# Substitutions in a minibinder against a Bifidobacterium YbaK domain protein

The binder covered a mixed surface on its target, the YbaK/aminoacyl-tRNA synthetase-associated domain-containing protein from Bifidobacterium. Strands, loops and helices there presented aromatic and aliphatic side chains among charged ones. All structures were predicted, and every binding outcome was computed from their interfaces rather than measured.

Target sequence: MAMMAGMDASNDHSHTDYAAFFEGLDVPCRTVEHTPLFTVQDGIDHGVAELMGVAPEHLVKNLLLRNTHGDLYLVVAFGDTRLDLKGLARALGSTRLSFAPAETMRETLGADPGCASMLGLLHNPHAQSIHLVIDEAVAGVQGDIGFAAGGNTRTVLFPAVALPTVAKALCPRNGPRVLALPAIR

Starting binder, 94 residues: MFVEEFLDVFEEMYDKRYGKGAFKQYLIFKRSRFPPGSVYAYIEQKKYLSDILTYLASGIFDDEELKEEFDLDDEELELLKEAFEEFKRRMRRR

Computed backbone of the complex, before any changes:
Amino acid sequence: MAMMAGMDASNDHSHTDYAAFFEGLDVPCRTVEHTPLFTVQDGIDHGVAELMGVAPEHLVKNLLLRNTHGDLYLVVAFGDTRLDLKGLARALGSTRLSFAPAETMRETLGADPGCASMLGLLHNPHAQSIHLVIDEAVAGVQGDIGFAAGGNTRTVLFPAVALPTVAKALCPRNGPRVLALPAIR
Amino acid sequence: MFVEEFLDVFEEMYDKRYGKGAFKQYLIFKRSRFPPGSVYAYIEQKKYLSDILTYLASGIFDDEELKEEFDLDDEELELLKEAFEEFKRRMRRR
Repeated sequence: MAMMAGMDASNDHSHTDYAAFFEGLDVPCRTVEHTPLFTVQDGIDHGVAELMGVAPEHLVKNLLLRNTHGDLYLVVAFGDTRLDLKGLARALGSTRLSFAPAETMRETLGADPGCASMLGLLHNPHAQSIHLVIDEAVAGVQGDIGFAAGGNTRTVLFPAVALPTVAKALCPRNGPRVLALPAIR
Repeated sequence: MFVEEFLDVFEEMYDKRYGKGAFKQYLIFKRSRFPPGSVYAYIEQKKYLSDILTYLASGIFDDEELKEEFDLDDEELELLKEAFEEFKRRMRRR
């Protein structure tokens, strides 16, 4: 209770016990505190990939997208992926995709721009209208992958082999869908 | 919060480049129906800058795509990218 008494700005999830979530799944995790990251390139430029023990090419980003019907898609990709939104819409059988407004991101994931994370789904278990989409290349990483946890200064890392288990627990109705993400060259 | 901070940084930098109060007479959202400087124009500009911030942070758009999506010229995009870097610097110094 002490950590929540003075911090009740709605959508402030910086004090969520992510360790308890992973312990409940029997998935080992670790947490790294770091300087604010707004892009994956920030993680490279400020030595955060090295701090986390993750190869720079295995840093991931999370993108919250919306179609013309208001359906939400949370897409997990490597940071260097130039996602083809039109190709993705076709692969998903969806209408045209665009980025969800910042207000929607705050309401659904507790996140500001640049801070979206799959772990944000932990805070909205009953409104699982978000379709979780994971690049199969990310699911195939040998080693740890990291996701922002309660903001852009903290990352929780866990073995990528556990990603399907973690993703299913976060999004049991609408995820995970694992596919080769279409990319622009 | 990030959007409001980014808006403040962009306005400050715009005024530094073009003169005090210049941003209040400027509409980055070109299709606005509200007078520059009105509270309604400010609300619209905040939303538009929020969208720009989201696109900048995504890493999936190049300069030409950003200019087309938001109807920006080269100077506007340059200043927005500079403001994004300054915003990030300020947030790291907390």

Each candidate carried one substitution and was compared with the template, the best design up to that point.

## Helices 1 and 5 at the target's F38 loop

F2D, in binder helix 1, was predicted to bind far more weakly. The phenylalanine had rested against target F38, D112, C115 and N152, whereas the aspartate candidate could not be placed on the target with confidence. Removing a large ring and bringing a negative charge toward D112 probably both contributed.

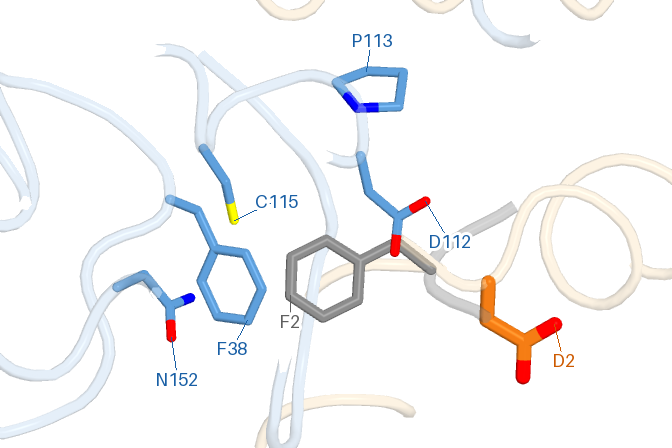
F2D is shown with the old side chain in gray, the new one in orange, and target F38, D112, P113, C115 and N152 in blue. In every panel, a dashed line is a polar contact in that particular model; the text goes by what most predictions agree on, which may be fewer bonds.

In helix 5, F84L produced a large predicted loss. Binder F84 had lain against target T39, and no reliable pose emerged with leucine. Hydrophobic character alone seemed insufficient, suggesting that the ring's size or flat shape mattered.

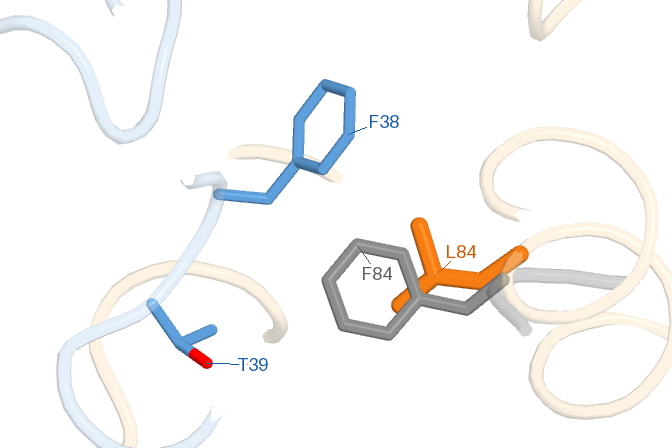
F84L is shown beside target F38 and T39.

## Helices 3 and 4 and their connecting loop

E65A, in helix 4, left predicted binding about the same, and the template was retained. The glutamate had formed a salt bridge with target R82, while alanine made no lasting contact. The bridge appeared dispensable, perhaps because binder D62 also paired with R82.

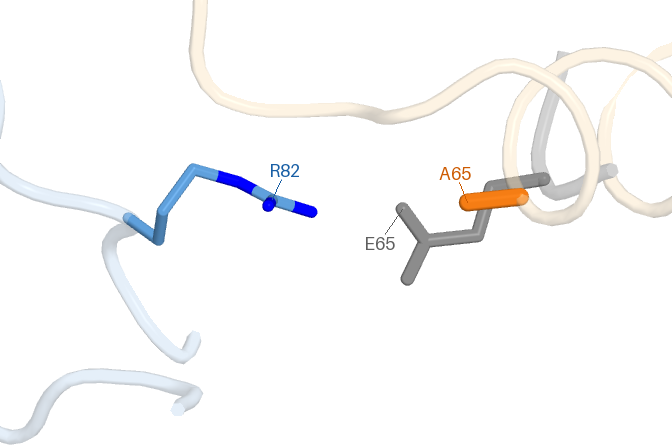
E65A is shown with target R82.

The helix 3 candidate T54I was predicted to bind more tightly and became the template. Threonine had contacted target F99. Isoleucine kept that contact and also reached P101, A102, M105 and P113. Exchanging a hydroxyl for a larger hydrocarbon group probably filled this nonpolar patch more completely.

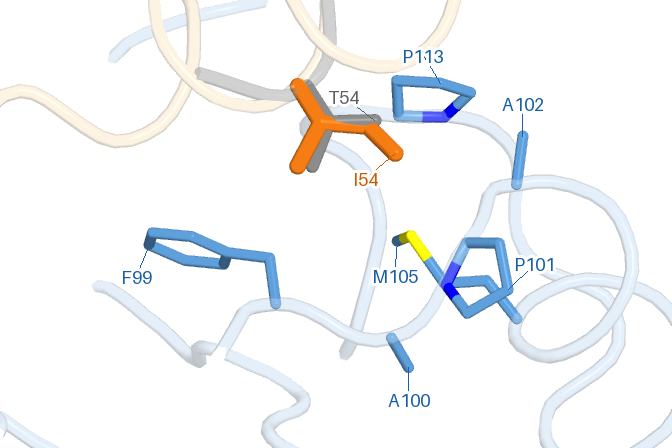
T54I is shown among target F99, A100, P101, A102, M105 and P113.

I60V, in the loop after helix 3, made little predicted difference and was not carried forward. Isoleucine had touched target R82, L83, L85 and F99. The shorter valine retained only L83 and F99, and binder F61 also lost contact with F99. The remaining packing was apparently sufficient.

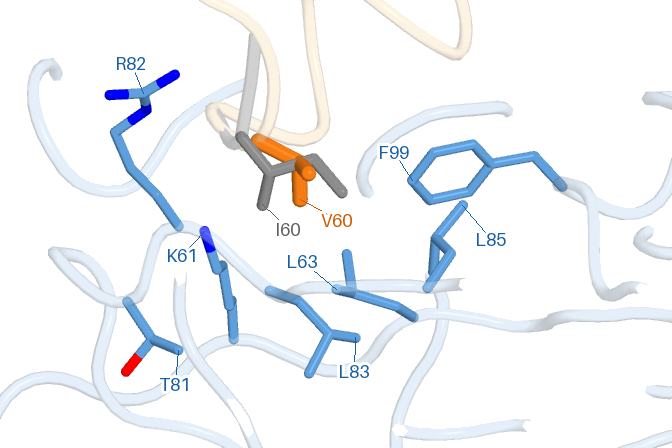
I60V is shown with nearby target residues, including R82, L83, L85 and F99.

## Around target D42 and K61

With K88L in helix 5, the binder was predicted to bind far more weakly. Leucine still lay against target F38 and D42 but could not reproduce the lysine's salt bridge to D42. Binder R92 also lost its hydrogen bond to the target P36 backbone and its packing against P36 and F38. The missing positive charge was a plausible cause, although the changes at R92 may have added to it.

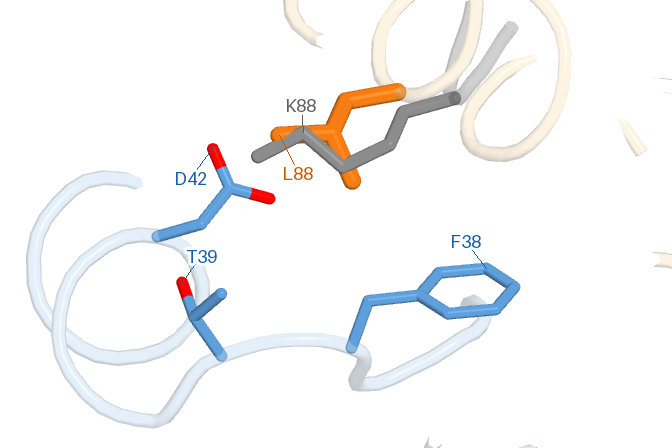
K88L is shown beside target F38, T39 and D42.

G59A, in the loop after helix 3, gave a predicted gain and joined T54I in the template. Glycine had only grazed target K61, T81 and R82, whereas alanine formed a backbone hydrogen bond to K61. Elsewhere, binder R92 lost contact with target F38. Because glycine has the same backbone groups, the methyl may have helped indirectly by restricting the loop's shape.

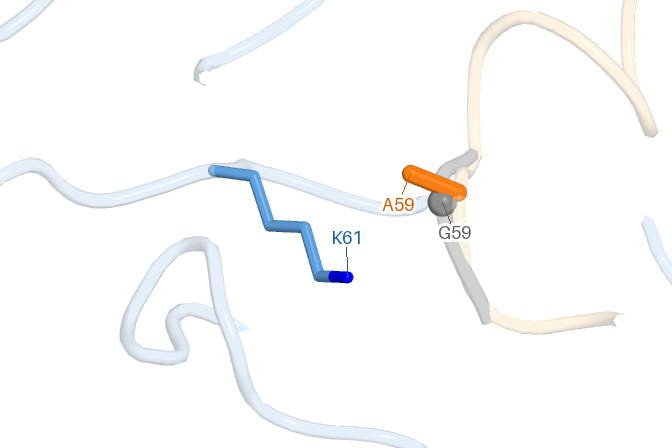
G59A is shown with target K61.

## The binder's N terminus and the target's F38 loop

V3D, in helix 1, was predicted to bind more tightly and was added to the template. Valine had touched target P113. Aspartate instead met A102 and formed a salt bridge with R106, despite lying near the like charge of D112. Binder M1 gained contact with target R106, the binder F2 backbone bonded to target D112, and binder M91 reached target P36. Binder R92 lost its hydrogen bond to P36 and its salt bridge with target D42. A polar residue here may have seated the N terminus better.

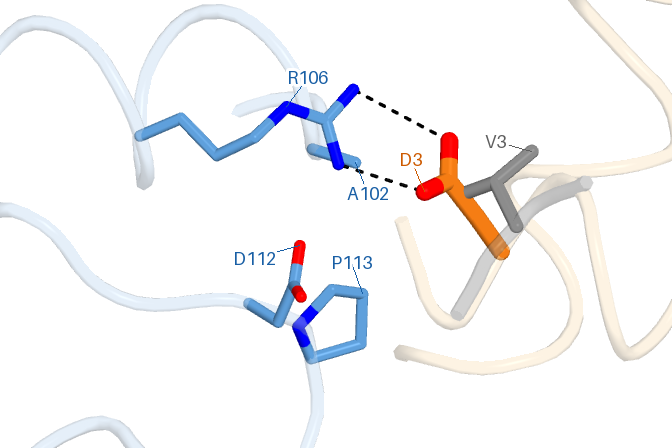
V3D is shown among target A102, R106, D112 and P113.

L56E, in helix 3, brought a large predicted loss. Leucine had only brushed target T39, yet the glutamate candidate had no dependable pose. So slight a contact did not explain the result, though the charge may have disturbed the binder's own packing.

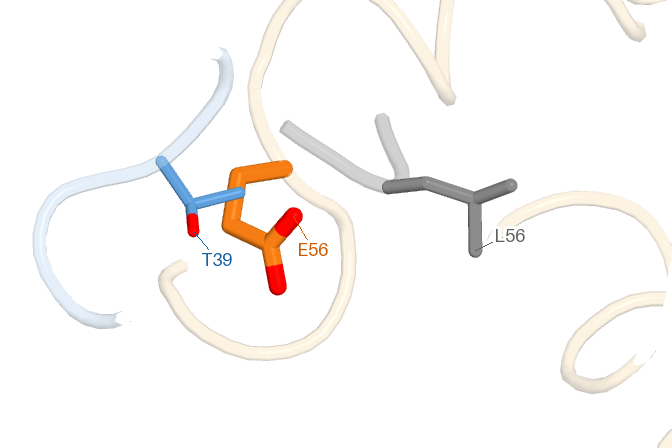
L56E is shown beside target T39.

The helix 5 candidate F87I was predicted to bind more weakly. The binder's ring had rested on target F38, while isoleucine made no persistent contact. The backbone hydrogen bond from binder A59 to target K61, absent from this template, reappeared but seemingly did not offset the lost aromatic packing.

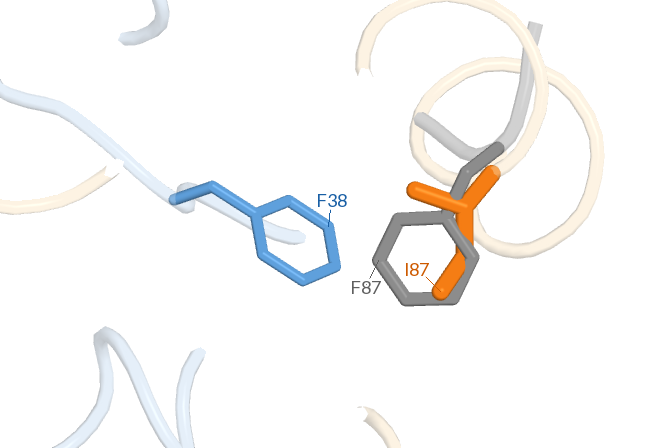
F87I is shown with target F38.

D3I, in helix 1, led to a large predicted loss. Isoleucine touched target A102 and P113 but gave up the salt bridge to R106. The backbone bond from binder F2 to target D112 disappeared, as did the contact of binder M91 with target P36. Like valine, this branched hydrophobic residue appeared poorly suited to a position between charged target side chains.

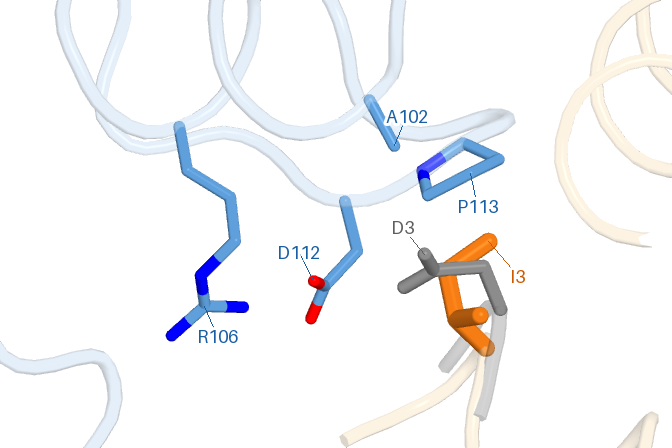
D3I is shown among target A102, R106, D112 and P113.

At the neighboring position, F2S was predicted to bind more weakly. Serine kept the backbone hydrogen bond to target D112 and added one from its side chain, but no longer reached F38, C115 or N152. Binder F84 and M91 also lost contact with target F38 and P36, respectively. The extra bond apparently could not replace the ring's packing.

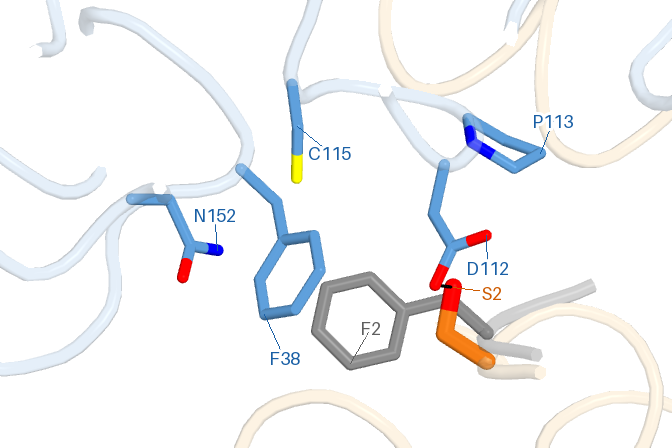
F2S is shown with target F38, D112, P113, C115 and N152.

Predicted binding was essentially unchanged by D3H, so aspartate stayed in the template. Histidine touched target A102 with neither the salt bridge to R106 nor a like charge beside D112. Binder F61 and M91 lost packing against target F99 and P36, and binder R92 lost a hydrogen bond to target H46. The salt bridge therefore seemed optional. Polarity, or the absence of branching next to the backbone, better accounted for all the residues tried at position 3.

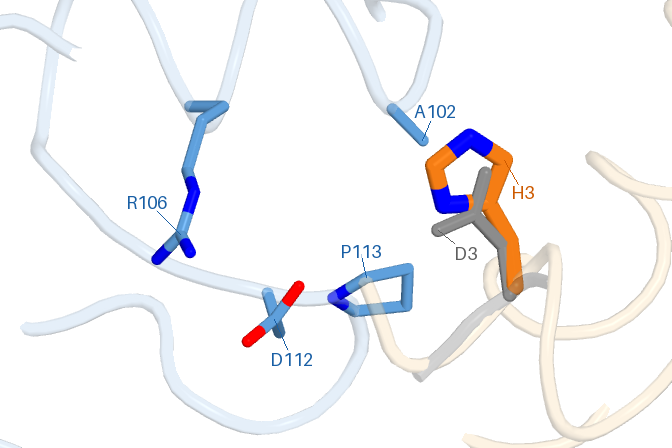
D3H is shown among target A102, R106, D112 and P113.

K88T, in helix 5, caused a large predicted loss. Threonine still touched target F38 but lost both the packing and the salt bridge with D42. Binder R92 formed its own bridge to D42 without rescuing the candidate. Together with K88L, this suggested a need for a long, positive side chain at position 88 itself.

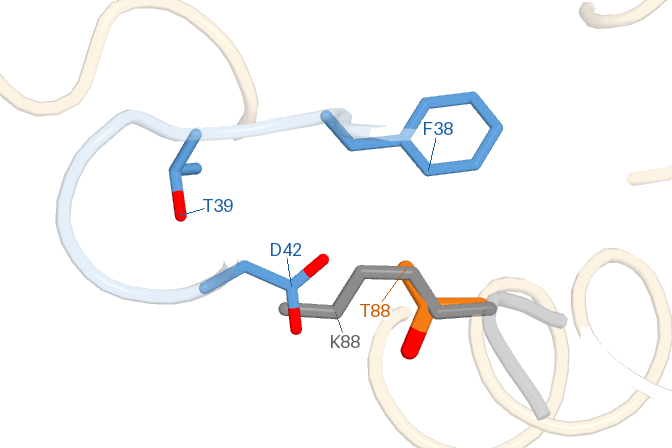
K88T is shown beside target F38, T39 and D42.

F2D, now made on the template containing D3, was predicted to bind far more weakly. Of the phenylalanine's target partners, aspartate retained only D112, placing like charges together and losing the backbone hydrogen bond. Binder F84 and M91 again parted from target F38 and P36. Repulsion plausibly explained why aspartate fared worse than serine.

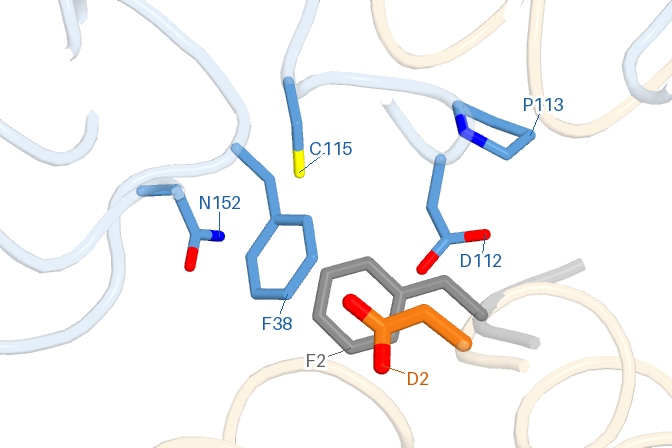
F2D is shown with target F38, D112, P113, C115 and N152.

## Helix 3 beside the target's strands

S58M, in helix 3, resulted in a large predicted loss. Serine had sat against target F99, with its backbone hydrogen-bonded to K61. Methionine held no stable contact, and the binder shifted on the target. Binder I60, F61 and K88 lost packing against target R82, F99 and D42, respectively. The longer side chain probably did not fit where the helix approached the target closely.

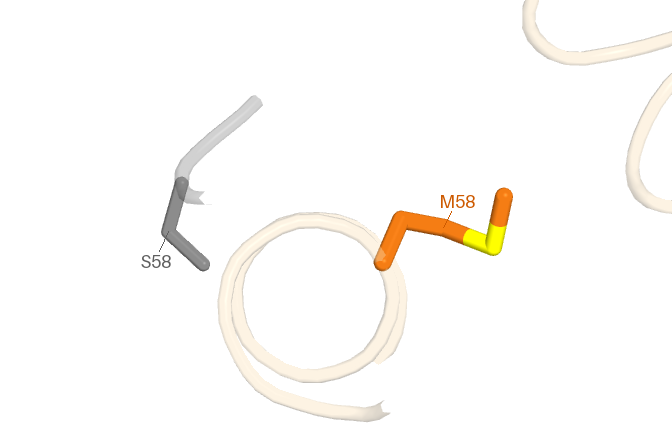
S58M is shown with the old binder laid onto the new pose and no target residue near enough to be drawn.

## The whole interface

The best design combined V3D, T54I and G59A. It had a confidently modelled interface and was predicted to bind far more tightly than the starting binder.

Final binder: MFDEEFLDVFEEMYDKRYGKGAFKQYLIFKRSRFPPGSVYAYIEQKKYLSDILIYLASAIFDDEELKEEFDLDDEELELLKEAFEEFKRRMRRR

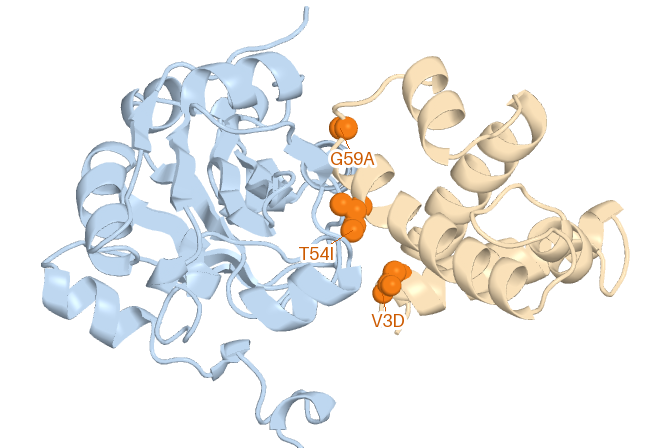
The final complex is shown with the target in pale blue, the binder in pale orange, and side chains that differ from the start as orange spheres.

The predictions favored aromatic rings at binder positions 2, 84 and 87 around target F38, and lysine at 88 opposite target D42. Near target F99 and K61, they favored a hydrophobic isoleucine at 54, a small serine at 58 and alanine over glycine at 59. Position 3 did best with a polar residue, either aspartate or histidine, while position 60 tolerated valine and position 65 alanine.

The changes to avoid, on these predictions, were replacing the rings with smaller side chains, placing a negative charge at 2 or 56, using a branched hydrophobic residue at 3, adding bulk at 58 and removing the positive charge at 88.